Scientist: The target is a DUF1801 domain-containing protein, with this sequence: MTKAEVTAHLKKFDQPQRAALEEVRKTISAALPGCKEVIKYGIPTFMLNGEAVIGLDGFSKHNSVFPYSGSFNSRMKDELATYAKTKGSIHFDRDKPMPKGLLRKIVKERLRQMQEV

The starting minibinder is: DKEAEEAAKEVLKKAEEIIEKSPKVSPEEKEFLITLLSILQESGRFEGKGVDPKSGRTFYVQFNKKGEVKFYIYEDEEIKYV

Modelled complex:
Amino acid sequence: MTKAEVTAHLKKFDQPQRAALEEVRKTISAALPGCKEVIKYGIPTFMLNGEAVIGLDGFSKHNSVFPYSGSFNSRMKDELATYAKTKGSIHFDRDKPMPKGLLRKIVKERLRQMQEV
Amino acid sequence: DKEAEEAAKEVLKKAEEIIEKSPKVSPEEKEFLITLLSILQESGRFEGKGVDPKSGRTFYVQFNKKGEVKFYIYEDEEIKYV
Repeated sequence: MTKAEVTAHLKKFDQPQRAALEEVRKTISAALPGCKEVIKYGIPTFMLNGEAVIGLDGFSKHNSVFPYSGSFNSRMKDELATYAKTKGSIHFDRDKPMPKGLLRKIVKERLRQMQEV
Repeated sequence: DKEAEEAAKEVLKKAEEIIEKSPKVSPEEKEFLITLLSILQESGRFEGKGVDPKSGRTFYVQFNKKGEVKFYIYEDEEIKYV
């Protein structure tokens, strides 16, 4: 599974949703040097050192970032306060990317969480 | 449809509660399963499996037509329910 497979997966979405997803994808990728992009569990997933860091996908009414953790969202409660969420996902607008600053904080905090023993 | 959305939220909540209360699943495995649940539900899928990267255990998740969820492990050639 490769970066090309993720690109192909995202092509199924119409604009402006596809552009929003691609912008989030580019921001996460830049924040994770050395990551591999794969399709895992049916969704685009950023892998680092054999572990799933963050997933990303689009749906009919929203998009989601998946931190691969049921406890991640509480670590960023204030920053995520205006976003709809489940325990395992953060929802964002179908047609607009999440702000780049927030995405970088999410990636940084997820990496911090993964380094805890 | 709004009725279907509320039913799906209730199924997700019940599934999360089963995982959180299970004595057979480690805290690390609970994190993995919660994520797999969210992926499956948001993707509209009725089943999936995943291998927890640290324990190496394979977990299966299935939803029946009534929205009831089952979690189970295939281990030592046996099916063990979570």

Colleague: Every structure and outcome here reflects how a predictive model sees the interface, and none is a laboratory measurement.

Scientist: What happens with p.Glu31Asp and p.Ser38Asp, both in the binder's second helix?

Colleague: Glu31 hydrogen-bonds to the target's Ser69–Gly70–Ser71 loop, while Ser38 bonds to target Thr86 and touches Phe66 and Gly88. The mutant is favored by the calculation and becomes the parent for further changes. Asp31 keeps the loop bonds and adds a backbone-to-backbone bond with Gly70; Asp38 gives up Phe66 but bonds to the Gly88 backbone. Short carboxylates may suit these loops, though either change could be responsible.

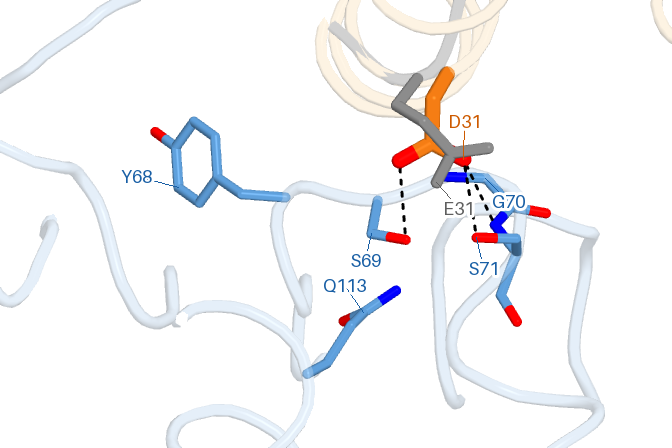
The p.Glu31Asp change beside target Tyr68 to Ser71, with the old side chain gray, the new one orange and target residues blue. In every panel, a dashed line is a polar contact in that particular model; the discussion ignores those that don't recur across predictions.

Scientist: From that parent, how about p.Asp38Gln, p.Glu42Gln and p.Lys54Tyr?

Colleague: Asp38 bonds to target Thr86 and Gly88, and Glu42, a turn further along, to target His62, Ser64, Ser89 and His91. Loop residue Lys54 has no lasting partner. This is a large predicted loss. Gln42 retains its hydrogen bonds but stops packing against His91, Gln38 loses the Gly88 bond, and Tyr54 reaches target Val117. Neutral amides may be weaker partners here than carboxylates.

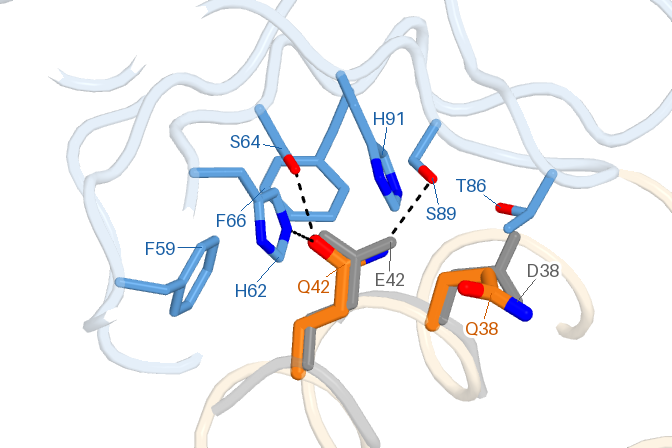
The p.Glu42Gln and p.Asp38Gln changes near target His62, Ser64, Thr86, Ser89 and His91.

Scientist: And p.Val51Glu with p.Thr58Ile, in the first and second strands?

Colleague: Val51 bonds through its backbone to target Tyr41, and Thr58 makes no consistent contact. The pair is predicted to be harmful. Glu51 keeps the backbone bond and Ile58 stays off the target, so the contacts offer no explanation.

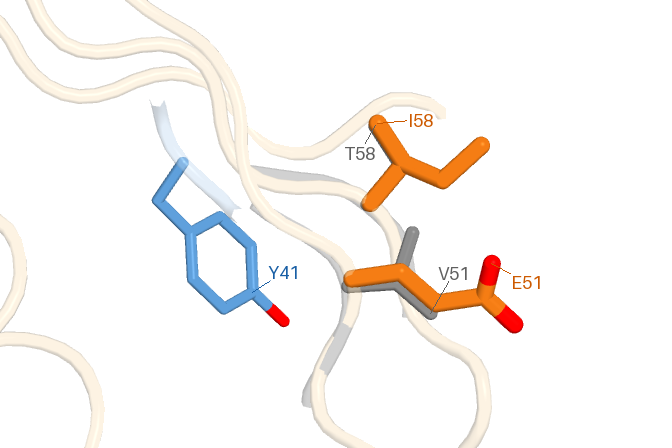
The p.Val51Glu and p.Thr58Ile changes with target Tyr41.

Scientist: What about p.Asp31His, p.Asp38Ser and p.Ser43Glu?

Colleague: The aspartates hold the target loops around Gly70 and Gly88, while Ser43, on the same helix, grazes target Ile43 and Phe59. The calculation strongly disfavors this mutant and finds no reliable placement for it. Removing both loop-binding carboxylates is a plausible cause, but Glu43 could contribute too.

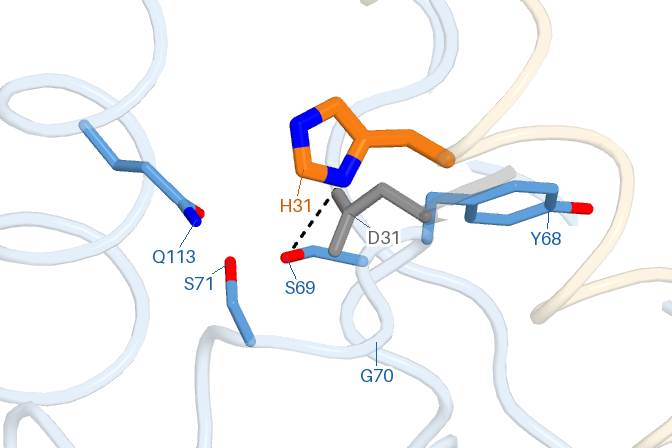
The p.Asp31His change beside target Ser69, Gly70 and Ser71.

Scientist: How does p.Glu20Tyr fare with p.Ile34Glu?

Colleague: Glu20, in the first helix, brushes target Lys87; Ile34, in the second, rests on target Gly70 and Lys87. The result is a poorer predicted binder. Yet Tyr20 gains a hydrogen bond to Lys87, and Glu34 keeps both contacts. The reason is unclear, although another negative charge between binder Asp31 and Asp38 might be costly.

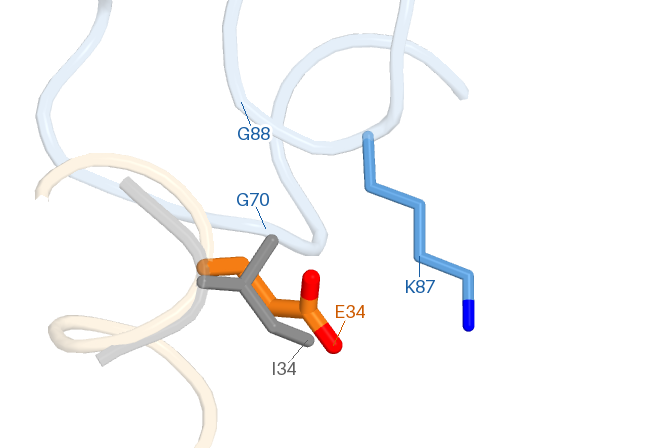
The p.Ile34Glu change with target Gly70, Lys87 and Gly88.

Scientist: Suppose the changes are p.Leu12Tyr and p.Thr35Trp?

Colleague: Leu12, in the first helix, touches target Thr86. Thr35, in the second, lies against target Tyr68 and bonds to the Ser69 backbone. Together the changes are predicted to destabilize the complex. Tyr12 loses contact, while Trp35 spreads across target Tyr41, Tyr68 and Ser69 and bonds to the Tyr68 backbone. Binder Asp31 loses part of its hold on Ser69 and Gly70, suggesting that the bulky ring disturbs its neighbor.

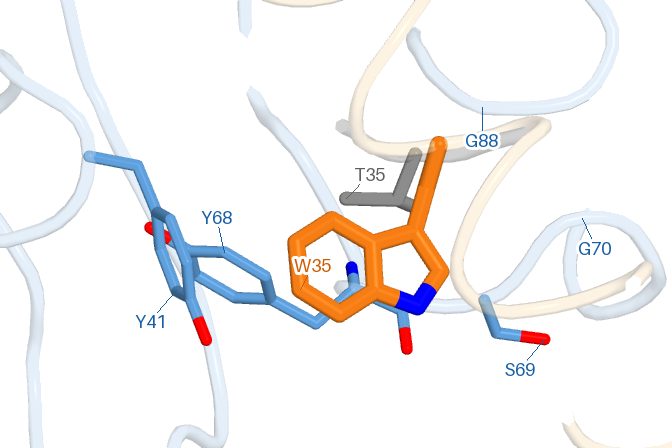
The p.Thr35Trp change among target Tyr41, Tyr68 and Ser69.

Scientist: What do p.Thr35Phe and p.Glu42Thr do?

Colleague: Thr35 meets target Tyr68 and Ser69, and Glu42 lies against target Phe59 and Phe66 while bonding to the histidines and serines. This mutant is disfavored by the calculation. Phe35 adds target Tyr41 but loses the hydrogen bond, Thr42 keeps only Phe59, and binder Ile39 leaves Tyr68. Threonine is probably too short to reach the polar cluster.

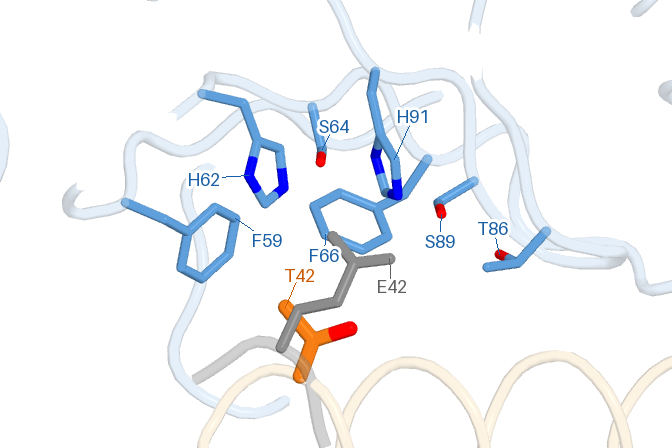
The p.Glu42Thr change near target Phe59, His62, Ser64, Ser89 and His91.

Scientist: And p.Glu5Trp with p.Arg45Trp?

Colleague: Glu5, in the first helix, hardly reaches target Lys61, while loop residue Arg45 bonds to the backbone of target Tyr41. The predicted loss is large, and no dependable bound arrangement emerges. Tryptophan may fail to reproduce the flexible arginine's bond, but the two changes cannot be separated.

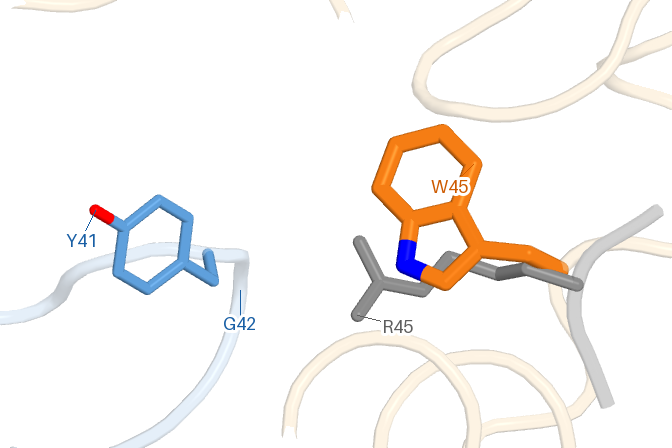
The p.Arg45Trp change beside target Tyr41 and Gly42.

Scientist: What comes of p.Asp31Phe and p.Ile39Met?

Colleague: Asp31 bonds to the target's serine loop, and Ile39, also in the second helix, sits on a hydrophobic patch of target Ile43, Phe66 and Tyr68. This is a far poorer predicted binder, too uncertainly placed to assign contacts. Phenylalanine's side chain cannot make aspartate's hydrogen bonds, and flexible methionine may fit the patch less snugly.

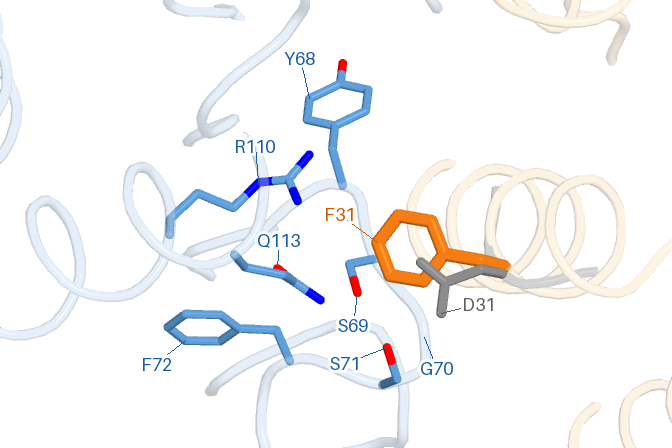
The p.Asp31Phe change, with the mutant overlaid on the parent's pose, near target Ser69 to Phe72.

Scientist: How about p.Thr35Gly and p.Ile39Phe?

Colleague: These residues lie a turn apart and both touch target Tyr68, with Ile39 also against target Ile43 and Phe66. Their replacement is predicted to be very harmful, and the binding geometry is unresolved. Glycine removes the side chain and tends to weaken helices, while phenylalanine might overcrowd the patch.

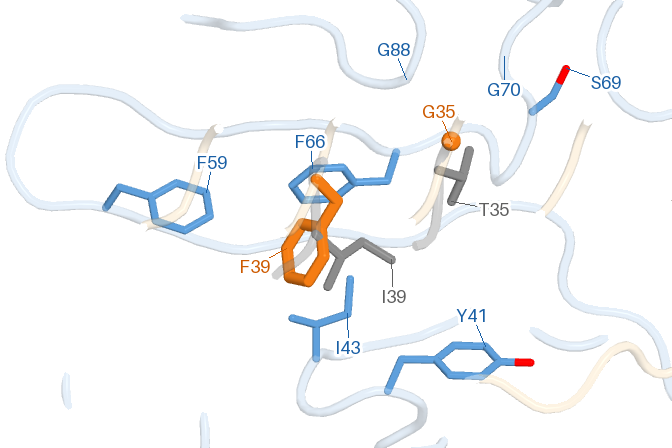
The p.Ile39Phe and p.Thr35Gly changes near target Ile43, Phe66 and Ser69.

Scientist: What if p.Thr35Lys accompanies p.Gly50Leu?

Colleague: Thr35 contacts target Tyr68 and Ser69, and Gly50, in the first strand, skims target Tyr41. These changes are predicted to destabilize the complex greatly, leaving no trustworthy view of the contacts. A long, charged lysine may not fit threonine's site, or leucine may crowd Tyr41.

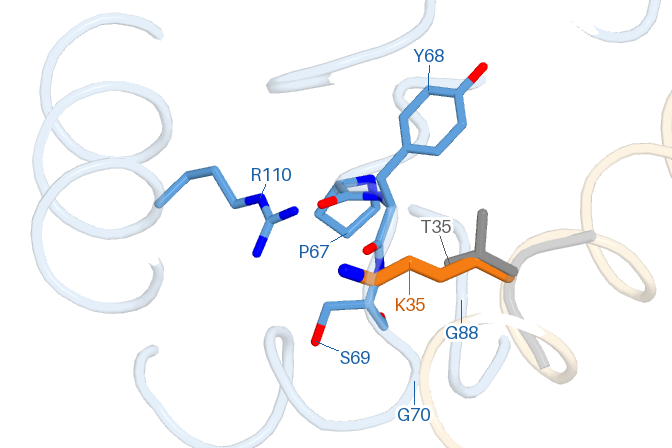
The p.Thr35Lys change, with the mutant superimposed on the parent's pose, near target Tyr68, Ser69 and Gly88.

Scientist: What about exchanging the acids, with p.Asp31Glu and p.Glu42Asp?

Colleague: Asp31 engages target Ser69 to Ser71, and Glu42 the target's histidine and serine cluster. The exchange is strongly disfavored by the calculation, which cannot settle on how the mutant docks. Since Glu31 makes defined contacts in the starting design, suspicion falls on Asp42, which keeps the charge but may lack the reach.

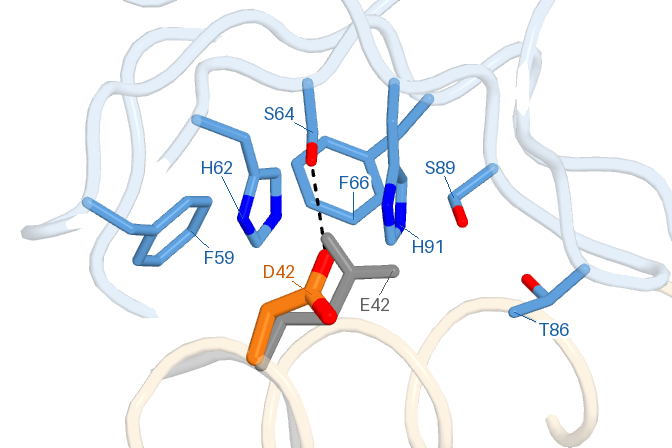
The p.Glu42Asp change with target His62, Ser64, Ser89 and His91.

Scientist: How do p.Leu36Phe, p.Val51Glu and p.Lys80Arg fare?

Colleague: Leu36, in the second helix, leans on target Tyr41, to which the Val51 backbone also bonds. Lys80, in the fourth strand, has no regular target partner. The combination is a predicted gain, and all three changes pass into the new parent. Phe36 and Glu51 keep the Tyr41 contacts, and Arg80 remains unengaged. Binder Phe32 gains target Tyr68 and binder Thr35 gains target Phe66 and Gly88, though Asp31 stops packing against target Gly70. Aromatic packing on Tyr41 may help, but no change is isolated, and p.Val51Glu also occurs in an earlier disfavored pair.

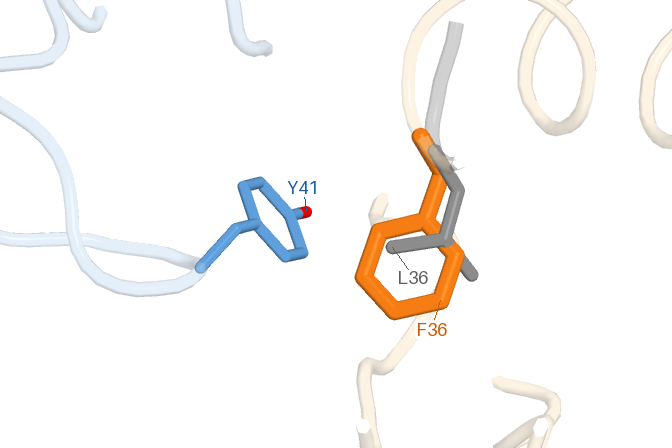
The p.Leu36Phe change beside target Tyr41.

Scientist: From there, what about p.Phe36Val, p.Asp38Val and p.Ser43Ile?

Colleague: Phe36 touches target Tyr41, Asp38 bonds to target Thr86 and the Gly88 and Ser89 backbone, and Ser43 lightly meets target Ile43 and Phe59. The mutant is a much poorer predicted binder. Val36 still touches Tyr41, Val38 meets target Phe66 and Gly88, and Ile43 rests on Phe59, but the aspartate's hydrogen bonds vanish, along with some contacts of binder Phe32 and Thr35. Hydrophobic contact apparently cannot replace them.

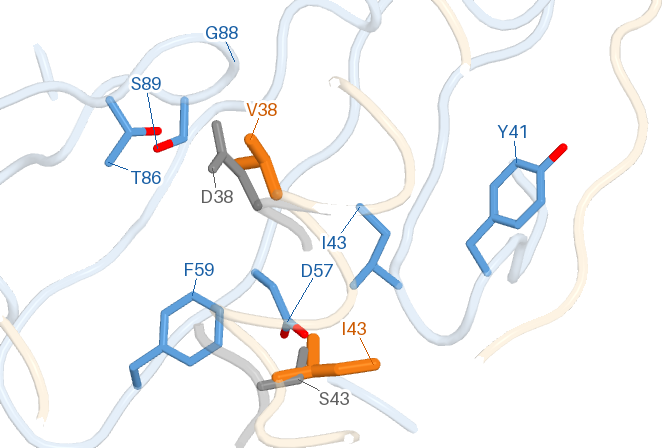
The p.Asp38Val and p.Ser43Ile changes near target Phe59, Thr86, Gly88 and Ser89.

Scientist: And p.Ile39Leu with p.Glu42Lys?

Colleague: Ile39 occupies the target's hydrophobic patch and Glu42 the adjoining polar cluster, both touching target Phe66. A large loss is predicted, with no convincing docked structure. Lysine reverses the charge and replaces a hydrogen-bond acceptor with a donor, which probably disrupts the network; leucine's different branching may also matter.

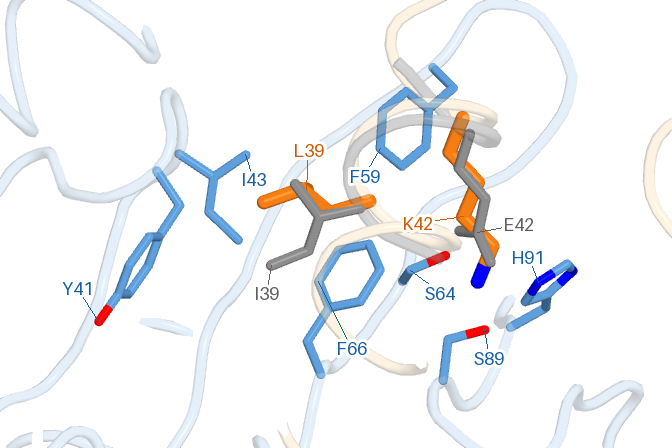
The p.Glu42Lys and p.Ile39Leu changes, with the mutant overlaid on the parent's pose, near target Ile43, Ser64, Phe66 and His91.

Scientist: What happens with p.Ile34Ala and p.Ile79Leu?

Colleague: Ile34 rests on target Gly70 and Lys87, while Ile79, in the fourth strand, makes no persistent target contact. The pair is predicted to be helpful, so this mutant becomes the parent. Ala34 touches only Lys87, Leu79 stays off the target, and binder Glu16 loses its packing and salt bridge with Lys87. Fewer contacts do not explain a gain, though alanine may steady the helix or ease crowding.

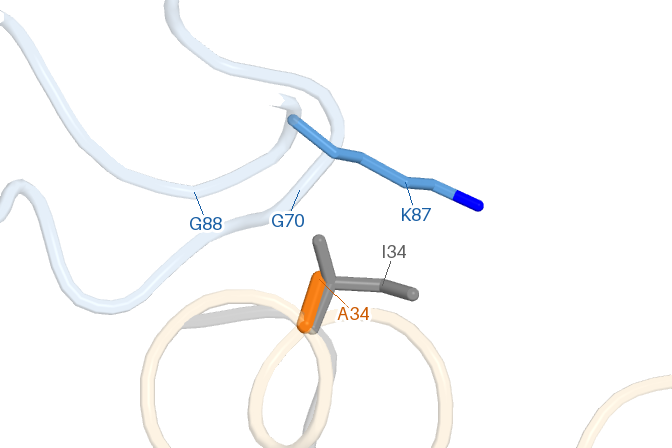
The p.Ile34Ala change with target Gly70, Lys87 and Gly88.

Scientist: How about p.Glu16Lys and p.Asp31Glu?

Colleague: Glu16, in the first helix, now only grazes target Lys87, and Asp31 still bonds to target Ser69 through Ser71. The calculation disfavors this mutant. Lys16 has no stable contact, while Glu31 keeps the loop bonds and shifts its packing from Ser69 to Gly70 and Ser71. Repulsion between Lys16 and Lys87, or a less comfortable fit for the longer acid, could account for it.

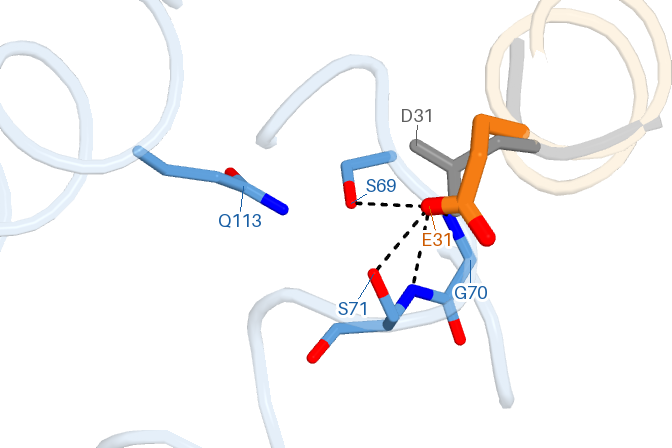
The p.Asp31Glu change beside target Ser69, Gly70 and Ser71.

Scientist: And p.Ala34Ile with p.Phe71Leu?

Colleague: Ala34 touches target Lys87; binder Phe71, in the third strand, has no sustained target contact. This pair is predicted to be very harmful. Ile34 regains target Gly70, binder Glu16 recovers its salt bridge, and Leu71 remains off the target, so the contacts leave the loss unexplained. Because earlier parents tolerate Ile34, Leu71 may be weakening the binder's own fold.

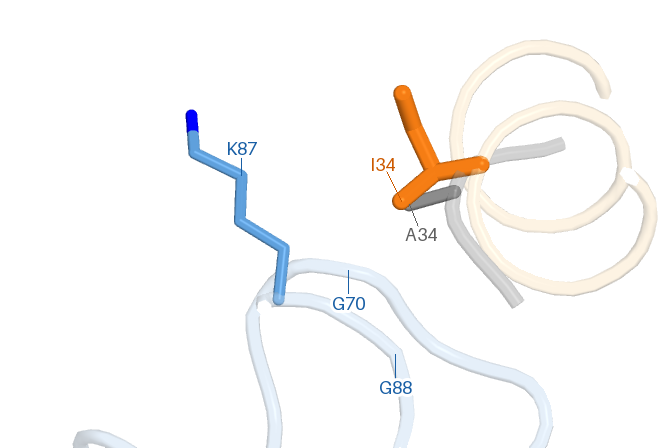
The p.Ala34Ile change with target Gly70, Lys87 and Gly88.

Scientist: Which design comes out best overall?

Colleague: It is the parent carrying p.Glu31Asp, p.Ile34Ala, p.Leu36Phe, p.Ser38Asp, p.Val51Glu, p.Ile79Leu and p.Lys80Arg, a far better predicted binder than the start, with a confidently modelled interface.

Its sequence is: DKEAEEAAKEVLKKAEEIIEKSPKVSPEEKDFLATFLDILQESGRFEGKGEDPKSGRTFYVQFNKKGEVKFYIYEDEELRYV

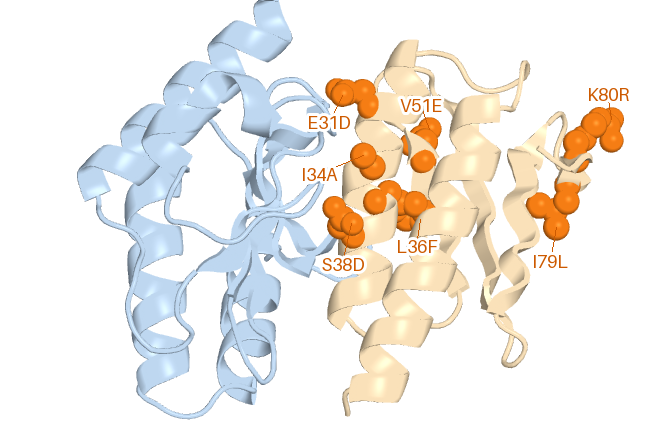
The whole final complex, with the target pale blue, the binder pale orange and side chains that differ from the start as orange spheres.

Scientist: So what does this target want from a binder?

Colleague: The predictions favor a helix with precisely placed acids: Asp31 for the target's Ser69 to Ser71 loop, Asp38 for target Thr86 and Gly88, and the longer Glu42 for target His62, Ser64, Ser89 and His91. Between them, they favor a compact, hydrogen-bonding Thr35 and a branched, hydrophobic Ile39 against target Phe66 and Tyr68, and perhaps a small residue at binder position 34. Target Tyr41 is met by the rings of binder Phe32 and Phe36, with hydrogen bonds from binder Arg45 and the backbone at binder position 51.

They disfavor mutants that remove those acids, shorten Glu42, replace Ile39, or put glycine, lysine or an aromatic ring at position 35. Because the changes come in groups, each preference is an inference, and extra contacts alone are no guarantee of a predicted gain.